Redesigning a Minibinder Against a PaaI Family Thioesterase

The target was a PaaI family thioesterase from Hyphomicrobiales.

Target sequence: MSDRKTGLKWGADEILAFLERDFPQVFRNGQSYAIERLEPKGVSVRLIAGEAQLRPGGTVSGPTMMELVDLAMYMMLLARHGDAARLCVTTNFSISFLRKPPPGDIVVDLELIKHGRALSVGDARVHAAGREMLVAHGECTYHMVSDSATQSR

Starting binder sequence: SIEKLAKNLRKKQIRDLELAKQLLLQFARRAMREAGDEEEQEKLKKEIEKEIKKVDPKDEEAVKKLFDKMMKKILKAYRKAMKKKRRR

Predicted complex (target, then binder):
């Protein structure tokens, strides 16, 4: 019976519009992103790569997959907190590249494994669009900016 | 490189309705922001949302036709707005 993103401050359109307005460098290489799933503790993000992100042979590079994972974590926190997450920062990031991705779009499925007031940890699974086999697995930690204390009342 | 982005997106042959919606909205926003035409941006947004509602998500061919149709329309609006911008 889960039929809404109830309890989230921003939906997919608001997140993407915010990035386009306030963080356009995420699109600097001609890439596009789509949010394919958005839940209170999980998000799925599809990368439509730009030419500058492709290795010879048309596959997405390791650094591009890292960027996708980091962006998905940011999008998850934007969904939960809206503008209050604007200044949150990555404080830990790890990734293992498990398989060479095939040509085509890639998707990250990110799940929050911890979501505290200041600290959030996400588990990220990267795969080719339409396939379940992992091409990468990562984990990232984000911290909310502390000046949000004024919103507690 | 709005023109190049359009070529890339049209090559994908988008068959998923929600993906099509997100890409169309993003393309319209980026194109009209570059052209400086906020009024046309809002008009395109409303039209995309209206047209998406008319398409059965299970009908992949209809989704592909909708995506291509709307990409062409956004490109036409972009080119028109850019001509006005350059004339001052």
């Amino acid at each position: 019976m889960s039929d809404r993103k109830t309890g989230l401050k921003w939906g997919a359109d608001e997140i993407l519009a915010f990035l386009e307005r306030d963080f356009p460098q995420v699109f600097r290489n001609g890439q596009s992103y789509a949010i394919e799933r958005l839940e209170p503790k999980g998000v799925s993000v599809r990368l439509i790569a730009g030419e500058a992100q492709l290795r010879p042979g048309g596959t997405v590079s390791g650094p591009t997959m890292m960027e996708l994972v980091d962006l998905a974590m940011y999008m998850m926190l934007l969904a939960r907190h809206g503008d209050a997450a604007r200044l949150c920062v990555t404080t830990n990031f790890s990734i293992s590249f498990l398989r060479k991705p095939p040509p085509g779009d890639i998707v990250v499925d990110l799940e929050l494994i911890k979501h505290g007031r200041a600290l959030s940890v996400g588990d990220a699974r990267v795969h080719a669009a339409g396939r379940e086999m992992l091409v990468a697995h990562g984990e990232c930690t984000y911290h909310m900016v502390s000046d949000s204390a004024t919103q507690s009342r | 490189s709005i023109e190049k982005l359009a070529k890339n997106l049209r090559k994908k042959q988008i068959r998923d309705l929600e993906l099509a919606k997100q890409l169309l909205l993003q393309f319209a926003r980026r194109a009209m922001r570059e052209a400086g035409d906020e009024e046309e941006q809002e008009k395109l947004k409303k039209e995309i949302e209206k047209e998406i509602k008319k398409v059965d998500p299970k009908d992949e061919e209809a989704v592909k036709k909708l995506f291509d149709k709307m990409m062409k329309k956004i490109l036409k609006a972009y080119r028109k707005a850019m001509k006005k911008k350059r004339r001052r």

None of these binders was made or assayed; all structures and outcomes are computed predictions.

The first design, Leu5Tyr+Asn8Gln+Arg33Leu, was a poorer predicted binder than its parent, the starting sequence. The original side chains only grazed the target. Tyr5 now lay against target Gly30 and hydrogen-bonded to Ser32, Gln8 bonded to the backbone of target Glu51, and Leu33 rested on target Glu20. These closer contacts did not explain the decline.

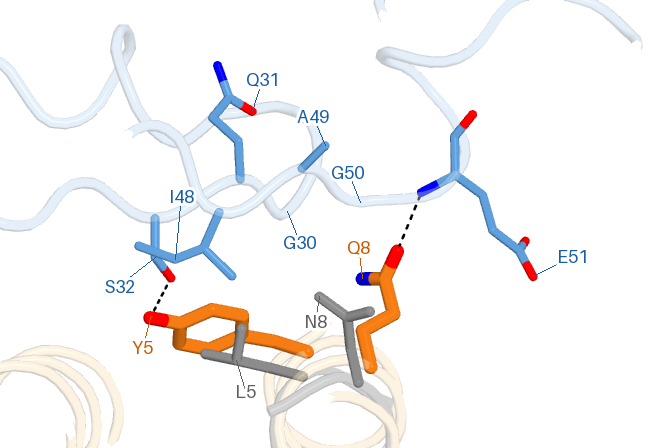
Asn8Gln and Leu5Tyr near target Gly30, Ser32 and Glu51, with old side chains gray, new ones orange and target residues blue. The close-ups each come from a single predicted structure, whose polar contacts are dashed; only those that persist from model to model count as bonds in the text.

Leu19His+Leu25Ile+Arg29Lys greatly underperformed in silico. In the parent, Leu19 leaned on target Arg46, Leu25 brushed target Asp13, and Arg29 formed salt bridges with target Asp13 and Glu20. The variant could not be placed reliably. Lysine may span those carboxylates less well than arginine's broad guanidinium group, but that change was not isolated.

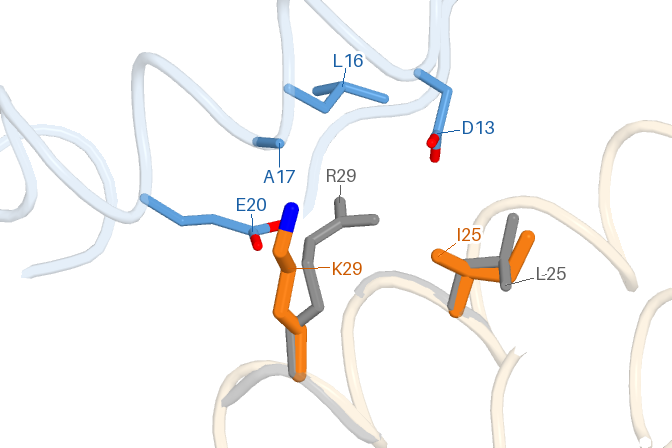
Arg29Lys and Leu25Ile, overlaid on the parent's pose beside target Asp13, Ala17 and Glu20.

Lys45Phe was predicted to diminish binding. Neither side chain at this site in the binder's third helix made lasting contact with the target, so the interface offered no explanation.

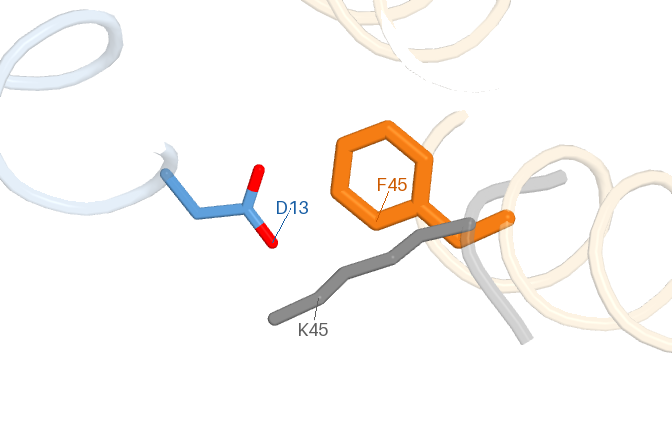
Lys45Phe, shown with target Asp13.

Leu25Phe, in the second helix, outperformed the starting sequence in silico and became the parent. Like the leucine, the larger aromatic ring only skimmed target Asp13, leaving the source of the gain unclear.

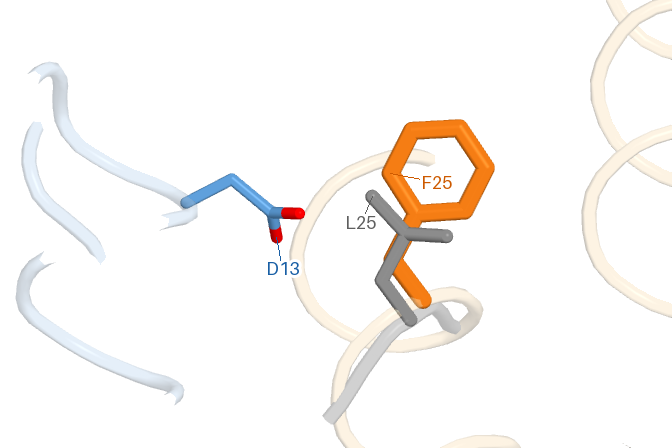
Leu25Phe beside target Asp13.

With Gln22Ser+Leu23Arg+Arg33Glu, the design was expected to be a much weaker binder. The parent's Gln22 lay against target Ala34 and Ile35 and hydrogen-bonded to the Ile35 backbone. Leu23 lightly touched target Ser32 and Ile48, and Arg33 met target Arg21. No dependable complex emerged for the variant. Serine is probably too short to reach as glutamine did, although either charge change could also have contributed.

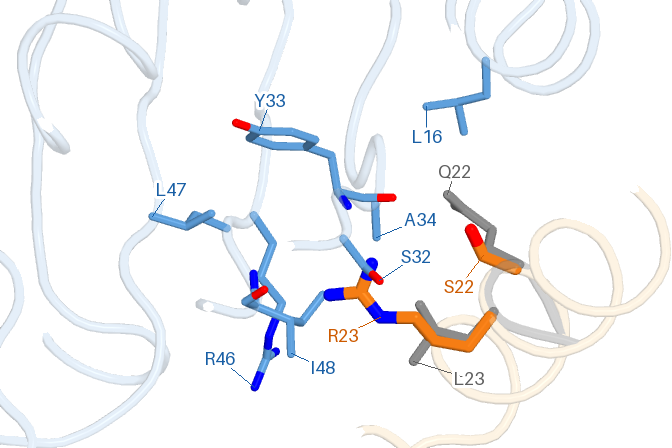
Gln22Ser and Leu23Arg, superimposed on the parent's pose near target Ser32, Ala34 and Ile48.

Asn8Gly+Arg30Tyr gave a far poorer predicted binder. Asn8 had hydrogen-bonded to the backbone of target Ala49, and Arg30 had lain across target Glu20 and Phe27. The new contacts were uncertain. Flexible glycine may have loosened the first helix, while tyrosine removed a positive charge that presumably suited the target glutamate.

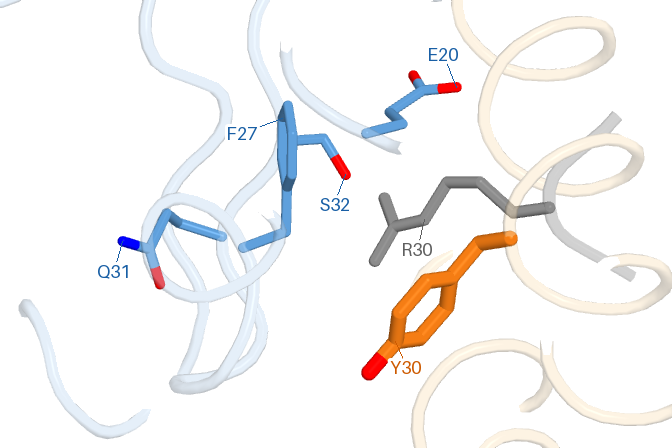
Arg30Tyr with target Glu20, Phe27, Gln31 and Ser32.

Lys21Arg+Phe25Leu was predicted to boost binding, and both changes were carried forward. Lys21 had lacked a stable partner, whereas Arg21 formed a salt bridge with target Asp13, which binder Arg29 relinquished. The restored Leu25 still only brushed that aspartate. Because this new parent differed from the start by Lys21Arg alone, the arginine accounted for its advantage over the start, plausibly through the pairing of guanidinium with carboxylate.

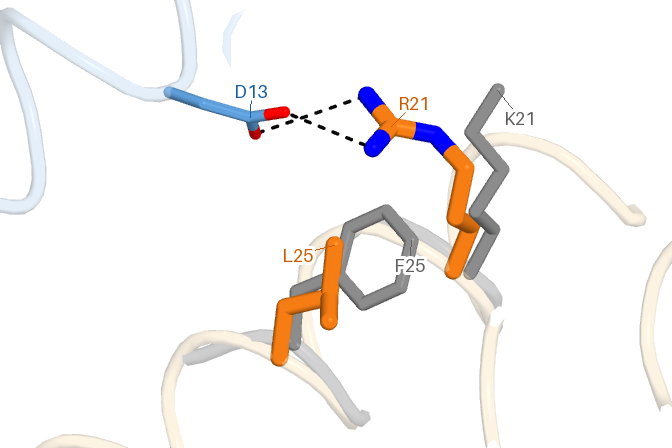
Lys21Arg and Phe25Leu next to target Asp13.

Gln22Lys underperformed the new parent in silico by a wide margin. Lysine kept the hydrogen bond to the backbone of target Ile35 but lost glutamine's packing against Ala34 and Ile35. The bridge from binder Arg21 to target Asp13 also disappeared. The hydrogen bond alone thus seemed insufficient, and a snug, neutral amide may suit this site better than a charged amine.

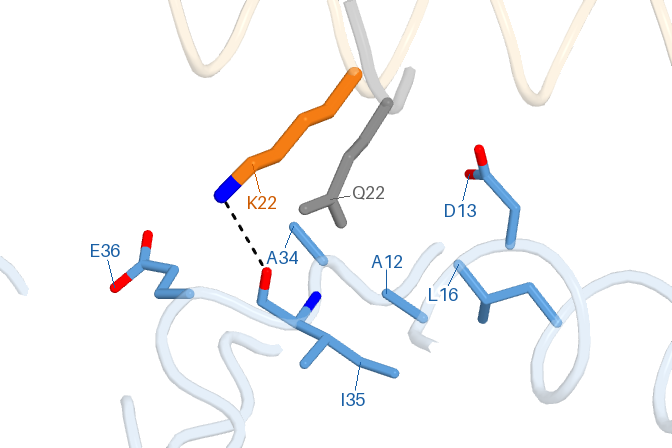
Gln22Lys among target Asp13, Leu16, Ala34 and Ile35.

Lys12Glu+Leu25Glu+Arg33His was predicted to diminish binding sharply. Glu12 still touched target Ile48, but lysine's salt bridge to target Asp105 gave way to a meeting of negative charges. Glu25 likewise put an acid beside target Asp13, and His33 lost contact with target Arg21. Elsewhere, binder Lys11 lost its bridge to target Glu51. Repulsion was a likely cause, though the changes could not be weighed separately.

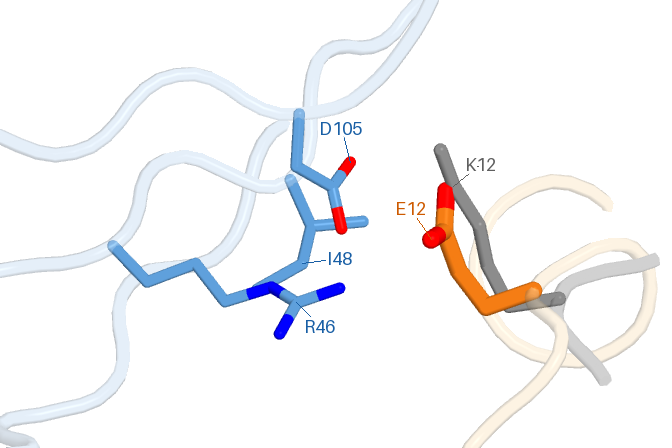
Lys12Glu near target Arg46, Ile48 and Asp105.

The design with Gln22Pro+Gln26Lys was a much poorer predicted binder. The parent's glutamines had hydrogen-bonded to the backbone of a target strand, Gln22 at Ile35 and Gln26 at Tyr33, while the variant found no well-defined position. Proline cannot supply such a side-chain bond and tends to distort helices, so it may have disturbed the binding face. The part played by Lys26 was unresolved.

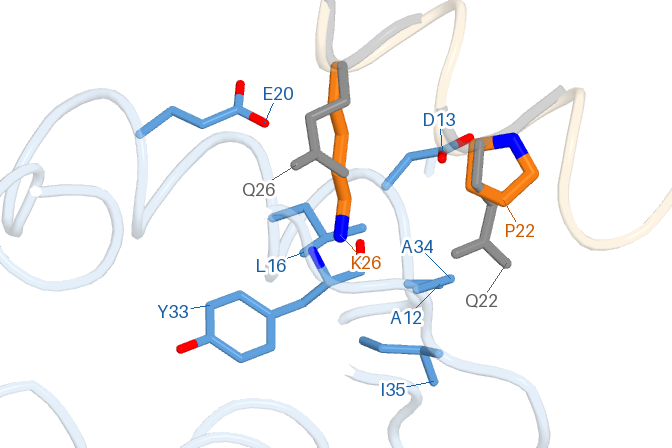
Gln26Lys and Gln22Pro, placed on the parent's pose near target Leu16, Tyr33 and Ile35.

Lys11Arg, in the first helix, left predicted binding essentially unchanged and was not kept. Lysine had formed a salt bridge with target Glu51, whereas arginine held no persistent contact, suggesting that this bridge contributed little.

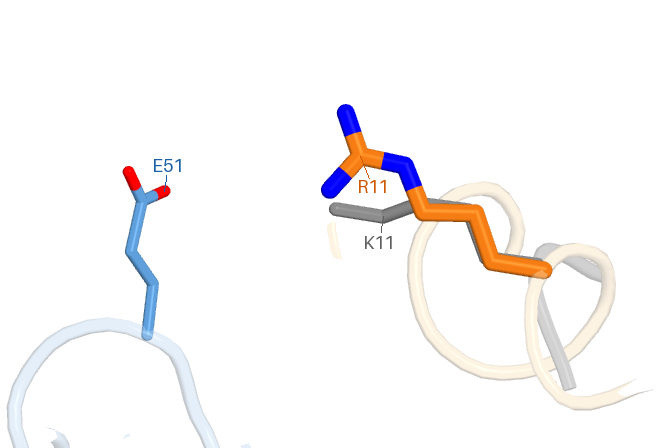
Lys11Arg with target Glu51.

Leu19Ile+Arg30Tyr was expected to be a weaker binder than the parent. Binder residue 19 shifted from target Arg46 to Ala34 and Glu36. Tyr30 retained neither arginine's packing against target Glu20 and Phe27 nor its hydrogen bonds to target Ser32 and the Gln31 backbone. Both designs containing Tyr30 had now fallen behind, hinting at a preference for arginine, although each carried another change.

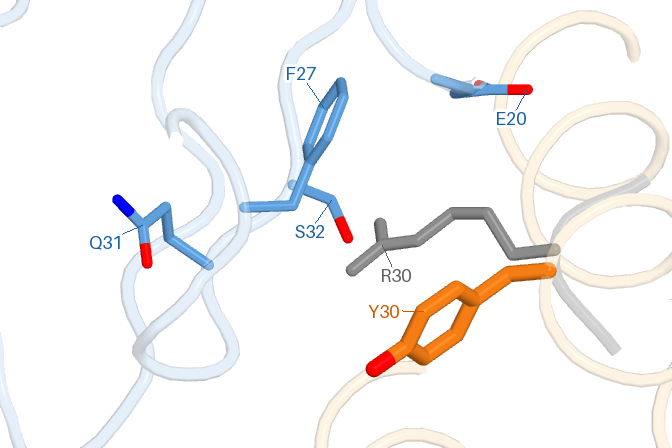
Arg30Tyr alongside target Glu20, Phe27, Gln31 and Ser32.

Arg21Val underperformed in silico. The short, nonpolar valine could not replace the salt bridge to target Asp13, and binder Arg29 resumed pairing with that aspartate. This supported the inference that the aspartate was better served by an arginine at binder position 21.

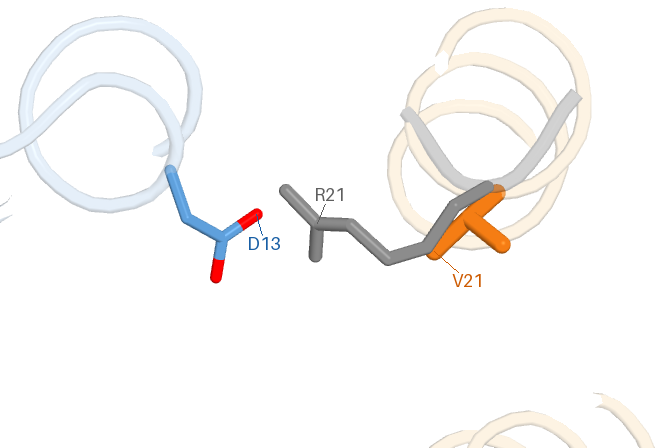
Arg21Val beside target Asp13.

Leu19Val performed about as well as the parent in silico, and leucine was retained. Like isoleucine, the beta-branched valine exchanged contact with target Arg46 for Ala34 and Glu36. That shift appeared tolerable, making Tyr30 the likelier liability in the earlier pairing with Ile19.

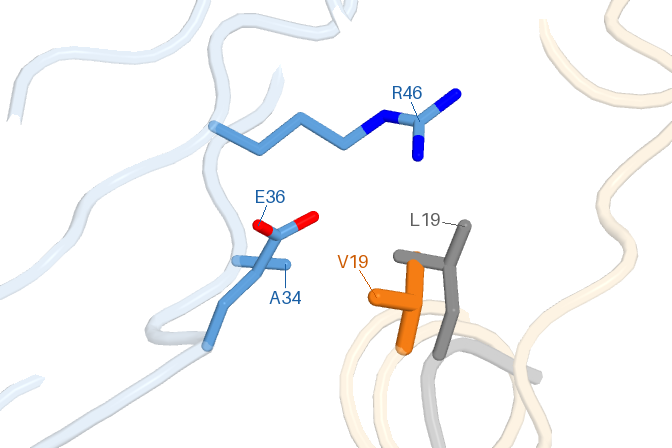
Leu19Val near target Ala34, Glu36 and Arg46.

Arg21Lys+Gln22Met was predicted to diminish binding greatly. Lys21 did not maintain the bridge to target Asp13, despite its positive charge. Met22 still rested on target Ala34 but, lacking an amide, lost the hydrogen bond to the Ile35 backbone. Conserving charge at one site and approximate size at the other was apparently not enough.

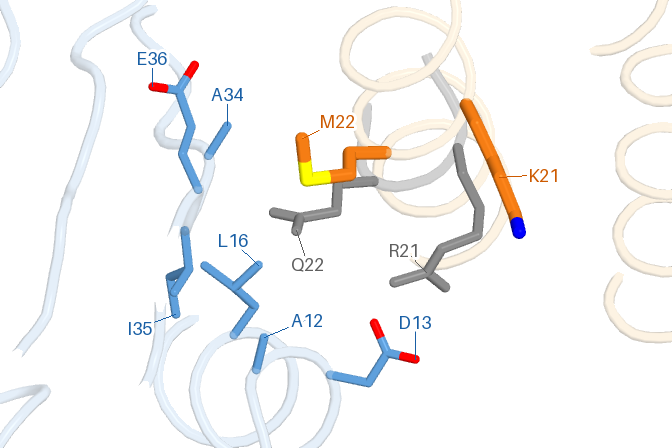
Gln22Met and Arg21Lys with target Asp13, Ala34 and Ile35.

Lys12Phe+Leu25Tyr+Arg33Tyr was expected to be a far weaker binder. It removed the lysine that lay against target Ile48 and paired with Asp105, along with the leucine near target Asp13 and the arginine touching target Arg21. The complex was too uncertain to assign new contacts. Lost charge pairing or added bulk could have been responsible, though an aromatic ring at binder position 25 had earlier been favorable.

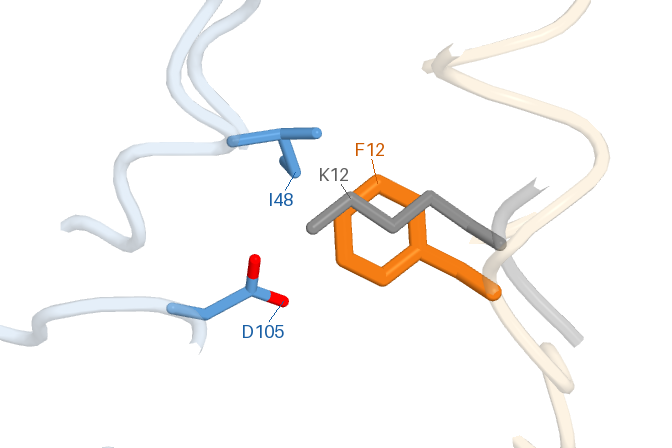
Lys12Phe beside target Ile48 and Asp105.

Asp16Glu+Gln26Asn+Ile52Ala was a better predicted binder, and all three changes were kept. In a binder loop, the longer Glu16 reached a salt bridge with target Arg46 that aspartate had not made, despite approaching the like-charged target Glu36. Asn26 traded glutamine's bond to the target Tyr33 backbone for packing against Phe27. Position 52, in the third helix, had no stable target contact before or after. Elsewhere, binder Lys12 and Arg30 gained hydrogen bonds to the backbones of target Ala49 and Phe27, respectively, while binder Arg29 lost its bridge to target Glu20. No single change could be credited.

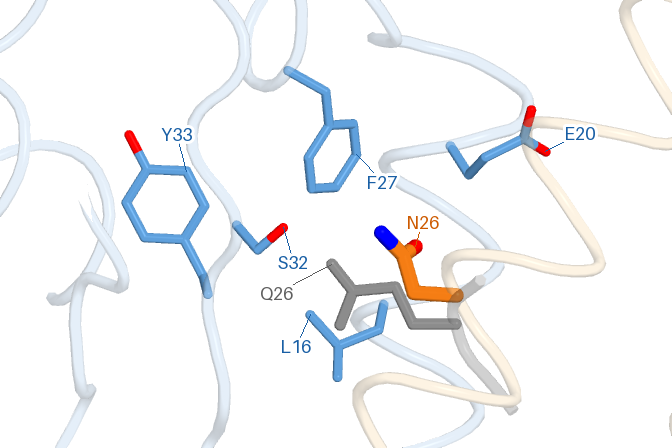
Gln26Asn among target Leu16, Glu20, Phe27 and Tyr33.

This design was the best overall. Carrying Asp16Glu+Lys21Arg+Gln26Asn+Ile52Ala, it was a far better predicted binder than the start, with a confidently modelled interface.

Final binder sequence: SIEKLAKNLRKKQIRELELARQLLLNFARRAMREAGDEEEQEKLKKEIEKEAKKVDPKDEEAVKKLFDKMMKKILKAYRKAMKKKRRR

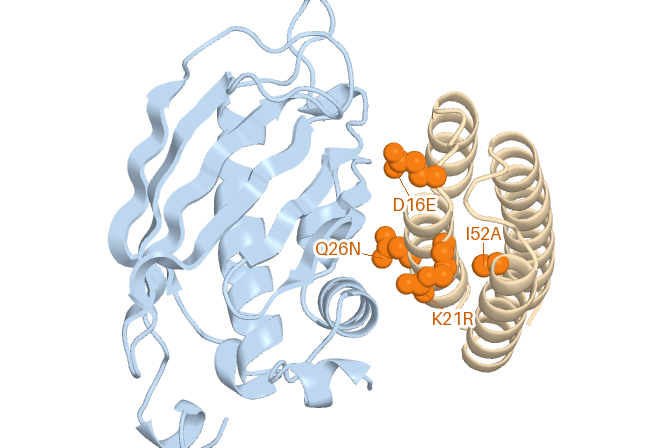
The final complex, with the target pale blue, the binder pale orange and side chains that differ from the start as orange spheres.

Against this target, the predictions favored a binder whose second helix presented arginines to an acidic target helix and a neutral amide to a target strand. The clearest evidence supported Arg21, paired with target Asp13, and Gln22, fitted against target Ala34 and bonded to the Ile35 backbone. Combined changes gave less direct support to Arg29, Arg30 and Arg33 around target Glu20, and to Lys12 at target Ile48 and Asp105. Glu16 near target Arg46 and Asn26 against target Phe27 were favored as a set with Ala52, while binder position 19 accepted leucine or valine.

The predictions disfavored replacing binder Gln22 or Arg21, even with similar side chains, and putting phenylalanine at position 45. They also went against combinations that brought acids up to target Asp13 and Asp105 or put aromatic rings in place of binder Lys12 or Arg30.